Glycerol dehydratase is a bacterial enzyme that converts glycerol to 3-hydroxypropionaldehyde, and the target was a protein chain from the Bacillota enzyme, possibly only one domain of it. The site spanned a strand and its neighbouring loops, a helix end and the C-terminal tail, mixing hydrophobic and charged side chains.

Target sequence: MIIKKPSIFIYTNEPDSAALKETCAGIEEEGLFFELKEMEKSALDELAWHAANDSMLGSGIGIRGNHIALQMRGLDKGYNIQSYQNPTKEQCRKLGANSARAIKKLAFKE

Starting minibinder, 78 residues: SPREELRRLFDEIEKLADEAEKDPSPEAKKKLKKQLQRFFKFAQNNGLQDSEEMQKGMKPIGRAFVLIDPDILLVSNQ

Here is the predicted structure of the unmutated complex.
Amino acid sequence: MIIKKPSIFIYTNEPDSAALKETCAGIEEEGLFFELKEMEKSALDELAWHAANDSMLGSGIGIRGNHIALQMRGLDKGYNIQSYQNPTKEQCRKLGANSARAIKKLAFKE
Amino acid sequence: SPREELRRLFDEIEKLADEAEKDPSPEAKKKLKKQLQRFFKFAQNNGLQDSEEMQKGMKPIGRAFVLIDPDILLVSNQ
Repeated sequence: MIIKKPSIFIYTNEPDSAALKETCAGIEEEGLFFELKEMEKSALDELAWHAANDSMLGSGIGIRGNHIALQMRGLDKGYNIQSYQNPTKEQCRKLGANSARAIKKLAFKE
Repeated sequence: SPREELRRLFDEIEKLADEAEKDPSPEAKKKLKKQLQRFFKFAQNNGLQDSEEMQKGMKPIGRAFVLIDPDILLVSNQ
């Protein structure tokens, strides 16, 4: 019997390594799993939207270079919950945590 | 001002979320979704993504997401 663990999806295209690391740490702080997938070059909004819609949890993150976006299944493409260009490590960490908190009905971290 | 408008857009999210929670319907969810998207896009278009007003508005936003998509798999430490 194979059981696939529900995970937050992170779809990347040449992501900044520090941004990715901090985002993953944010998700782990909230006690959830994530799955990473490097994608062919596509727009940030495409990465985020498909990550959210492919996830059983409905929560997804796109990272392209030093751009990051948090998306939720149910929202239209381009209408990201949070997005940053050249985010700080703290912003990445909080965005990662918020991807988990959104599906736990918890308040987002400031 | 843009900051005042952002606060108004968020206040409307809270109102629509309260309504959707009390009386869930496809119409209530659609209104809430549209308002969430207006809020996010307005902040982005006006350079307000890191503003105090945006941060305050994002604090309670998790409730709204489960109201618009009840098919999202919920995590057990709720």

All structures and binding effects described here were computed, not measured. Each trial altered the parent sequence, meaning the best design up to that point, and substitutions were carried forward only where stated.

## Trial 1: positions 40, 50 and 74

The binder took glutamate in place of Phe40, asparagine in place of Asp50 and tryptophan in place of Leu74. The old residues had touched target Ile81, Gln91 and Lys105, respectively. Scoring suggested much poorer binding, and no reliable complex emerged. A charge beside hydrophobic Ile81 may have been costly, but the three effects could not be separated.

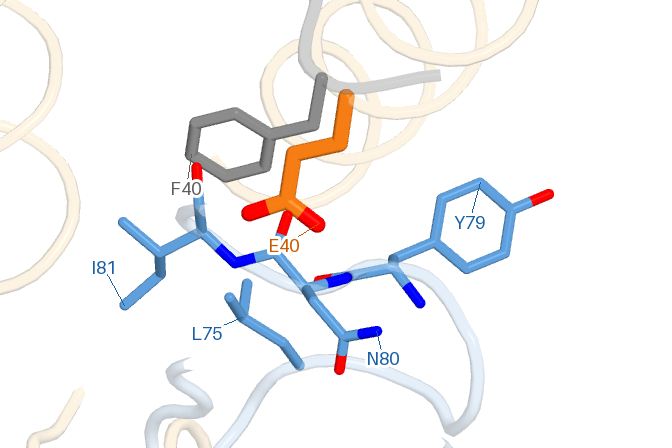
Glutamate in place of Phe40, laid onto the earlier pose near target Leu75 and Ile81, with the old side chain gray, the new one orange and target residues blue. Each close-up shows one of several predicted models, with close polar atoms joined by dashes; the text goes by what most predictions agree on, which may be fewer bonds.

## Trial 2: position 40

Histidine went in place of Phe40, the helix 2 residue resting on target Ile81. With this alone applied, predicted binding went down sharply, and the binder could not be placed with confidence. A smaller, more polar ring probably made a poor cover for isoleucine.

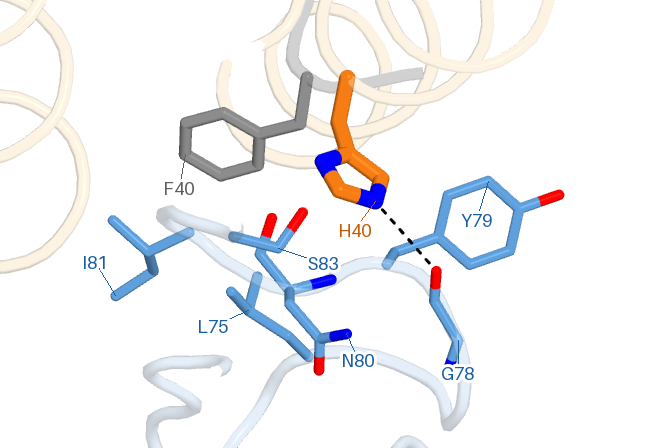
Histidine in place of Phe40, with target Leu75, Tyr79 and Ile81.

## Trial 3: positions 37, 58 and 71

This trial put tyrosine in place of Gln37, serine in place of Met58 and asparagine in place of Asp71. Gln37 had hydrogen-bonded to target Asp76 and lain against Leu75 and Tyr79. Met58 had covered target Ile81, Gln82 and Phe108, while Asp71 grazed Arg73. In silico, affinity fell steeply, leaving no dependable pose. Losing either the amide's bonds or methionine's hydrophobic bulk could have contributed.

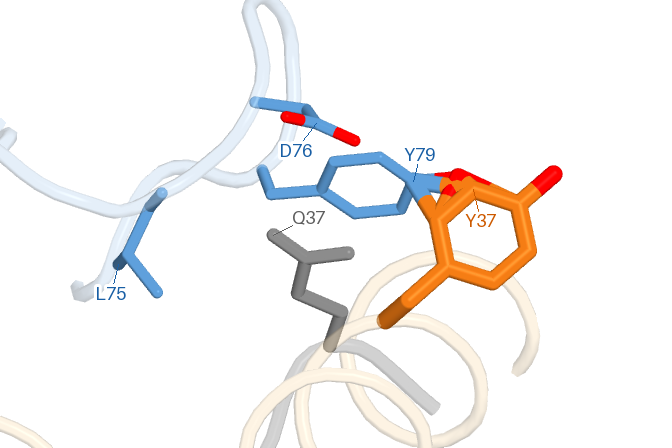
Tyrosine in place of Gln37, with target Leu75, Asp76 and Tyr79.

## Trial 4: positions 37, 44 and 65

The substitutions were arginine in place of Gln37, glutamate in place of Gln44 and proline in place of Phe65. Gln37 had bonded to target Asp76, Gln44 had skimmed Gly78 and Ser83, and Phe65 had nestled among Met72, Leu75, Ile81, Ala102 and Phe108. Where these were made, modelled affinity dropped a long way and the pose became uncertain. Proline was a plausible cause, since it removed a central ring and could have distorted helix 3.

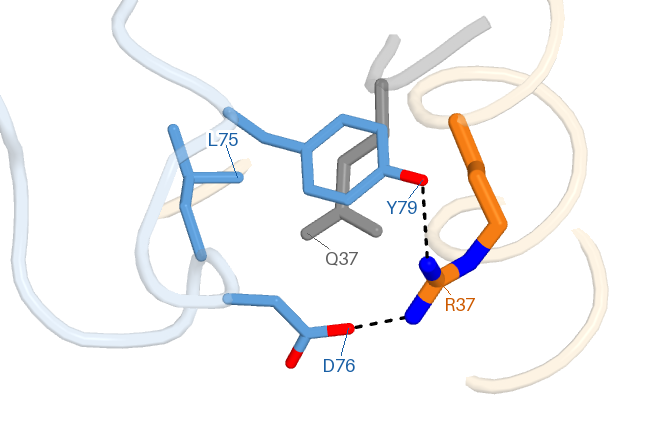
Arginine in place of Gln37, with target Leu75, Asp76 and Tyr79.

## Trial 5: position 40

Tryptophan was tried in place of Phe40, which lay on target Ile81. Versus the parent sequence, the variant was predicted to be the weaker binder. The indole reached target Leu75 as well as Ile81, but binder Asp69 lost its salt bridge to target Arg73. Together with the histidine result, this suggested a position sensitive to both size and polarity.

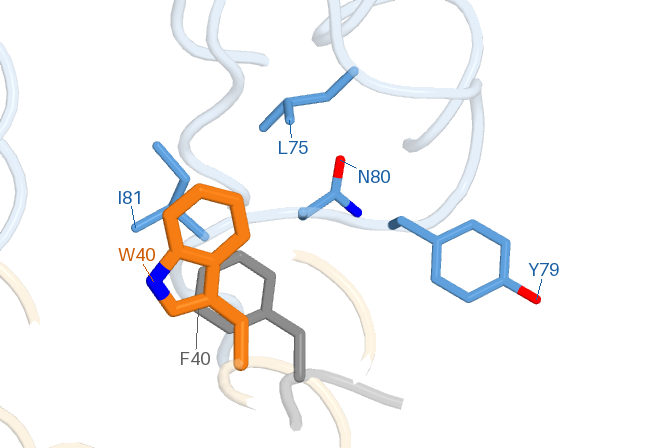
Tryptophan in place of Phe40, with target Leu75 and Ile81.

## Trial 6: position 55

Valine went in place of Gln55, a helix 3 residue with no consistent target contact. The model indicated that this probably improved binding, and the variant became the parent sequence. Valine lay against target Glu110, while binder Lys59 lost its salt bridge there and Val66 left target Lys105. A compact nonpolar group may have seated the target's tail better.

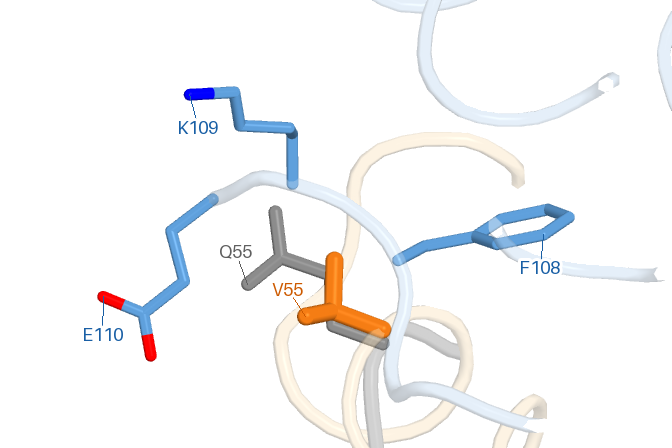
Valine in place of Gln55, with the old binder laid onto the new pose near target Phe108, Lys109 and Glu110.

## Trial 7: positions 37, 55 and 68

The binder took methionine in place of Gln37, alanine in place of Val55 and tyrosine in place of Ile68. The old residues had touched the target's Leu75, Asp76 and Tyr79, its Glu110 and its Gly74, respectively. Scoring pointed to far poorer binding. Ala55 and Tyr68 gained hydrogen bonds to the backbone of target Phe108 and Leu75, but Met37 could not bond to Asp76. Binder residues 41 and 44 also lost hydrogen bonds, so helix 2 may have loosened.

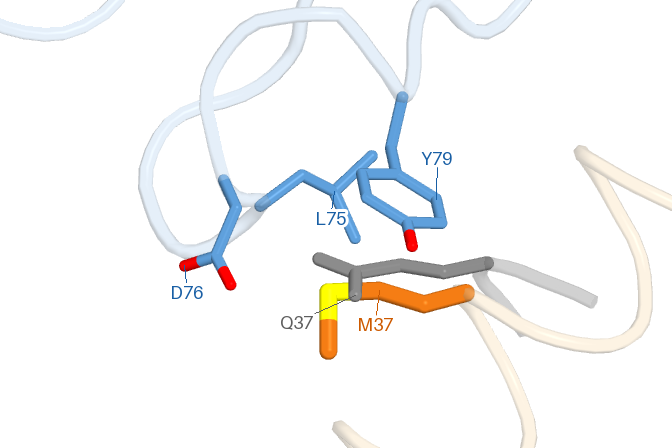
Methionine in place of Gln37, with target Leu75, Asp76 and Tyr79.

## Trial 8: positions 41, 68 and 73

This trial put tyrosine in place of Lys41, histidine in place of Ile68 and asparagine in place of Leu73. Lys41 had engaged target Gly78 and Tyr79, Ile68 had touched Gly74, and Leu73 had met Pro6 and Met56. With these applied, computed binding went down. Tyr41 lost the hydrogen bond to target Gly78, His68 stayed on Gly74, and Asn73 merely brushed Ile103. Leaving the hydrophobic patch around target Met56 was one likely cost.

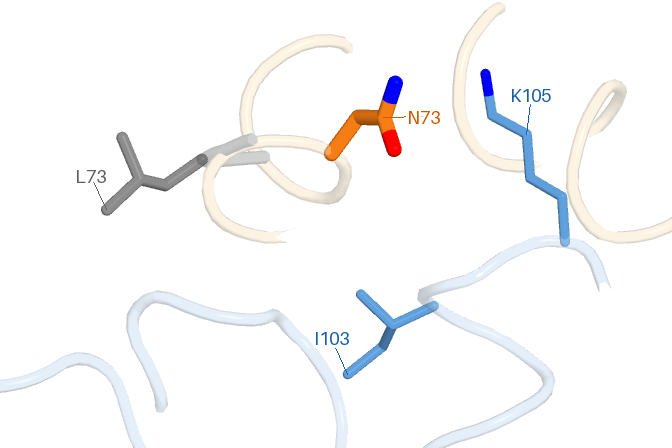
Asparagine in place of Leu73, with the old binder laid onto the new pose near target Ile103 and Lys105.

## Trial 9: position 76

Asparagine went in place of Ser76, near the binder's C-terminus and without a lasting target contact. In silico, affinity was essentially unaltered. Asparagine found no partner either, as expected of a polar exchange outside the interface.

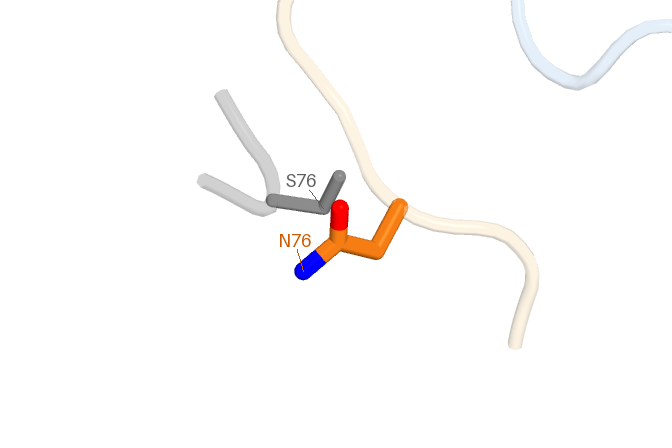
Asparagine in place of Ser76, with no target residue close enough to draw.

## Trial 10: position 59

Methionine was tried in place of Lys59, which by then leaned on target Ala107. Where this was made, predicted affinity was roughly preserved. Methionine held no regular contact, and binder Leu73 stopped packing against target Met56, but neither loss seemed to matter much in this parent sequence.

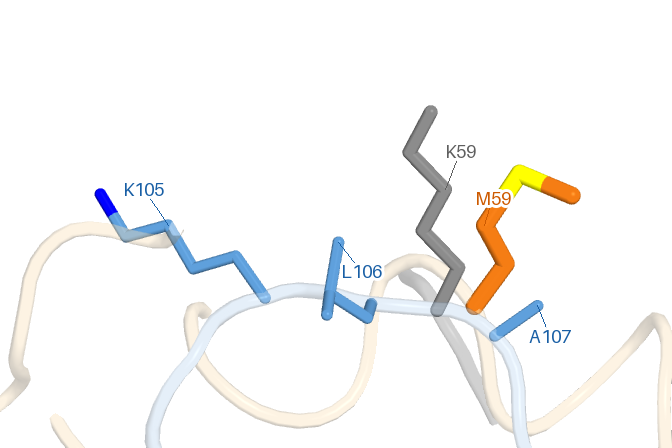
Methionine in place of Lys59, with target Lys105, Leu106 and Ala107.

## Trial 11: positions 40, 65 and 69

The substitutions were glutamine in place of Phe40, leucine in place of Phe65 and asparagine in place of Asp69. Both rings had covered target Leu75 and Ile81, Phe65 also reached Met72, and Asp69 had paired with Arg73. Against the parent sequence, this was predicted to be a much weaker binder. Gln40 bonded to the backbone of target Asn80 but left Leu75, Leu65 no longer reached Ile81, and Asn69 touched Arg73 without a salt bridge. Thinner hydrophobic cover and the lost charge plausibly added up.

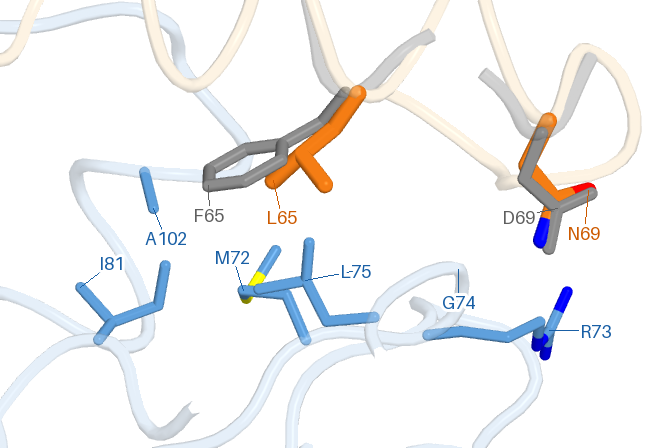
Leucine in place of Phe65 and asparagine in place of Asp69, with target Met72, Arg73, Leu75 and Ile81.

## Trial 12: position 74

Isoleucine went in place of Leu74, a loop residue now only grazing target Lys105. It probably made little difference to computed binding. Isoleucine brushed target Ile103 and Lys105, so the similar chemistry left a marginal contact marginal.

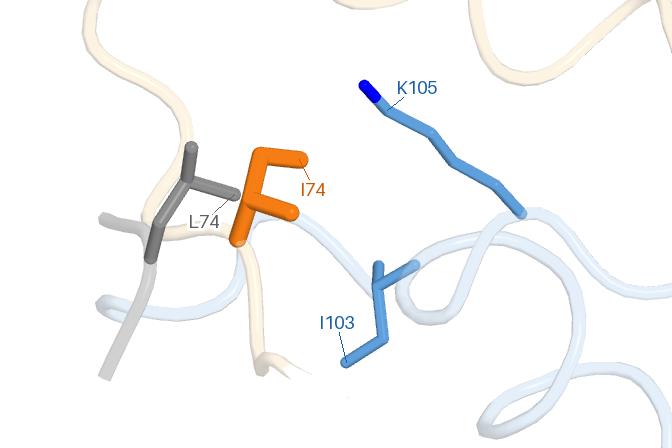
Isoleucine in place of Leu74, with target Ile103 and Lys105.

## Trial 13: positions 42, 49 and 74

The binder took tyrosine in place of Phe42, tyrosine in place of Gln49 and glutamine in place of Leu74. Phe42 had no regular partner, Gln49 had engaged target Ser83 and Tyr84, and Leu74 had grazed Lys105. Scoring suggested better binding, and all three entered the parent sequence. Tyr49 lay along the target strand from Ile81 to Ser83, while Tyr42 and Gln74 made no persistent contacts. Several hydrogen bonds disappeared elsewhere, and this trial alone could not assign the gain.

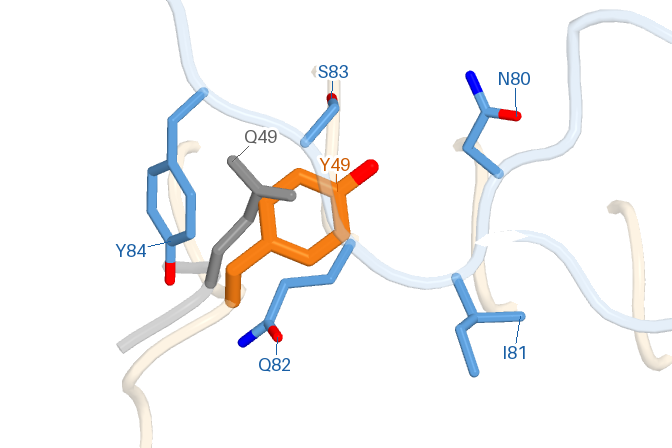
Tyrosine in place of Gln49, with target Ile81, Gln82, Ser83 and Tyr84.

## Trial 14: position 74

Leucine returned in place of Gln74, which had no firm target contact. With this reversal, predicted binding went down, even though leucine packed against target Ile103 and Lys105 and binder Val75 gained contacts. Glutamine therefore appeared to have contributed to the preceding gain, for reasons the contacts did not explain.

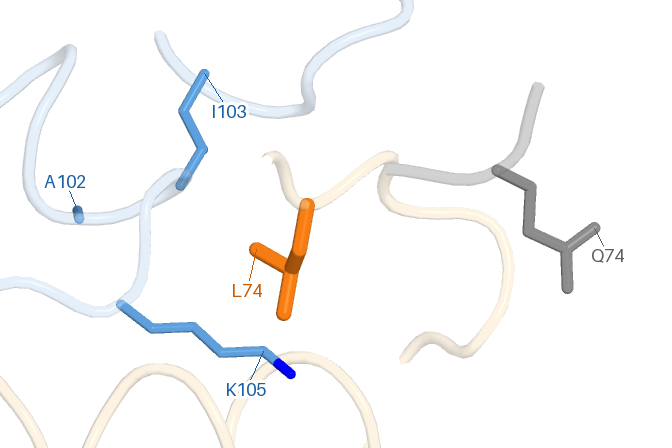
Leucine in place of Gln74, with the old binder laid onto the new pose near target Ile103 and Lys105.

## Trial 15: position 59

Methionine again went in place of Lys59, which now rested on target Leu106 and Ala107. In silico, this lowered affinity. Methionine kept both contacts, so packing offered no explanation. The contrast with trial 10 suggested that the effect depended on the surrounding sequence.

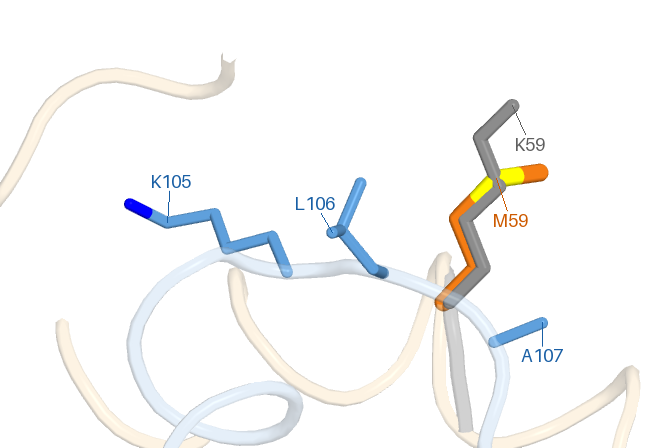
Methionine in place of Lys59, with target Lys105, Leu106 and Ala107.

## Trial 16: positions 49, 69 and 73

This trial put histidine in place of Tyr49, glutamine in place of Asp69 and methionine in place of Leu73. The old residues had met the target's Ile81 to Ser83, its Arg73, and its Met56 and Leu57, respectively. Where these were made, modelled affinity fell heavily. His49 touched target Gln82 and Tyr84 but left Ile81, while Met73 kept leucine's contacts and added Pro6. Gln69 lost the salt bridge, which probably accounted for part of the decline.

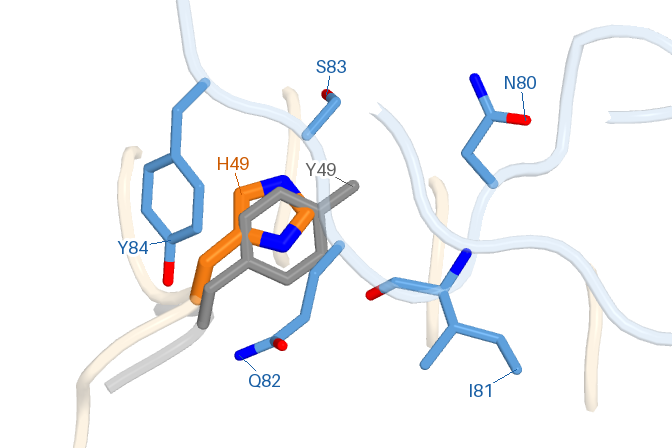
Histidine in place of Tyr49, with target Ile81, Gln82, Ser83 and Tyr84.

## Trial 17: position 69

Glutamine alone went in place of Asp69, the salt-bridge partner of target Arg73. Versus the parent sequence, this was likely the weaker binder in the model. Glutamine bonded to the arginine's backbone, which apparently did not make up for the charge pair, and binder Leu36 left target Leu75. The decline was smaller than in trial 16, implicating that trial's other substitutions too.

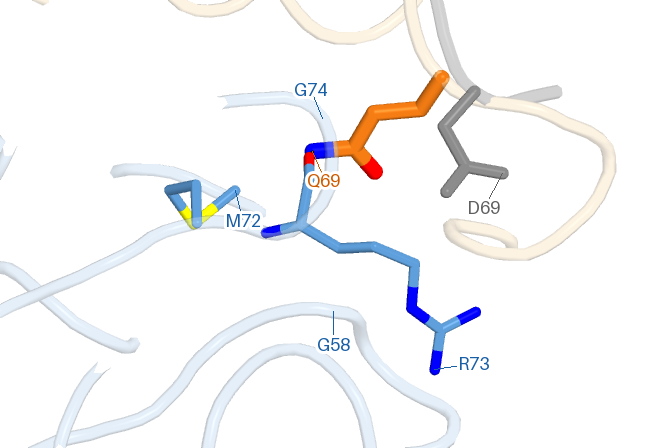
Glutamine in place of Asp69, with target Met72, Arg73 and Gly74.

## Trial 18: positions 44, 49 and 63

The substitutions were lysine in place of Gln44, glutamine in place of Tyr49 and tyrosine in place of Arg63. Gln44 had skimmed target Gly78 and Ser83, Tyr49 had covered Ile81 to Ser83, and Arg63 had grazed Lys105. Together they were predicted to improve binding, and all were carried forward. Gln49 hydrogen-bonded to target Gln82 and Ser83, Tyr63 packed against Lys105, and Lys44 stayed peripheral. Replacing a positive charge beside that lysine with a ring may have helped, though no substitution was tested alone.

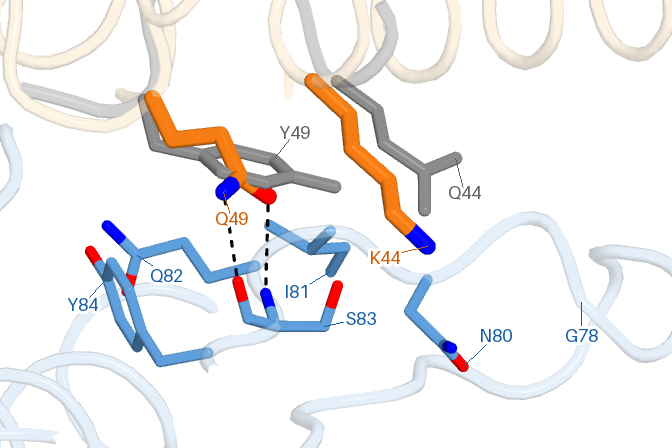
Glutamine in place of Tyr49 and lysine in place of Gln44, with target Gln82, Ser83 and Tyr84.

## Trial 19: positions 29, 45 and 60

The binder took arginine in place of Lys29, glutamate in place of Asn45 and lysine in place of Pro60, none of which had held a target contact. Scoring suggested poorer binding. The new residues also stayed clear of the target, but binder Gln49 lost its bond to target Ser83. Any effect was presumably indirect, perhaps through helix geometry.

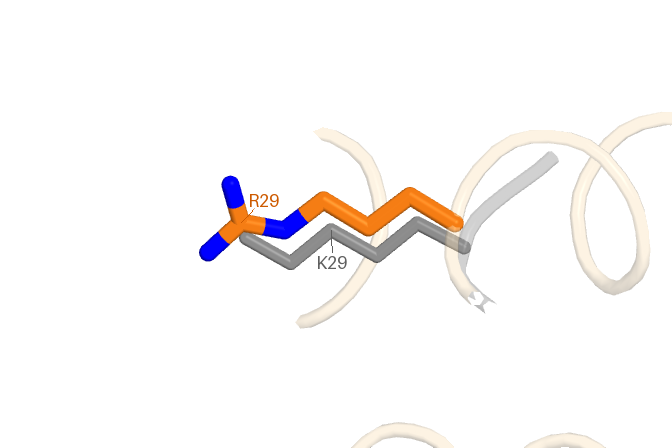
Arginine in place of Lys29, with no target residue close enough to draw.

## The resulting design

The best design came from trial 18. It differed from the start at Tyr42, Lys44, Val55, Tyr63 and Gln74, and was predicted to bind far better, with a confidently modelled interface.

Final sequence: SPREELRRLFDEIEKLADEAEKDPSPEAKKKLKKQLQRFFKYAKNNGLQDSEEMVKGMKPIGYAFVLIDPDILQVSNQ

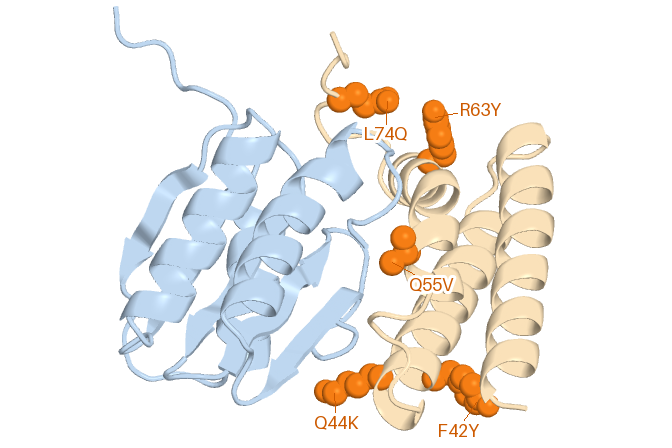
The final complex, with the target pale blue, the binder pale orange and side chains that differ from the start as orange spheres.

## What the target wanted

The predictions favored hydrophobic cover over target Met72, Leu75, Ile81 and Phe108, supplied by binder Phe40, Met58 and Phe65. Phenylalanine at 40 outperformed both histidine and tryptophan, whereas positions 58 and 65 were changed only in combinations, all unfavorable.

Around that core, the predictions favored a negative charge at binder position 69, facing target Arg73, and valine over glutamine at 55, beside the target's tail. Glutamine did better than leucine at 74, and in the final complex it hydrogen-bonded to target Lys105. With less direct evidence, they supported keeping binder Gln37 and Lys33 at target Asp76, Leu73 on Pro6, Met56 and Leu57, Gln49 along the strand, and Tyr63 against Lys105.

The changes to avoid, by these predictions, were polar or oversized residues at binder position 40, a neutral amide at 69, methionine at 59 in the later background, and probably proline at 65. Extra contacts alone were a poor guide, since several variants gained them and still lost predicted affinity.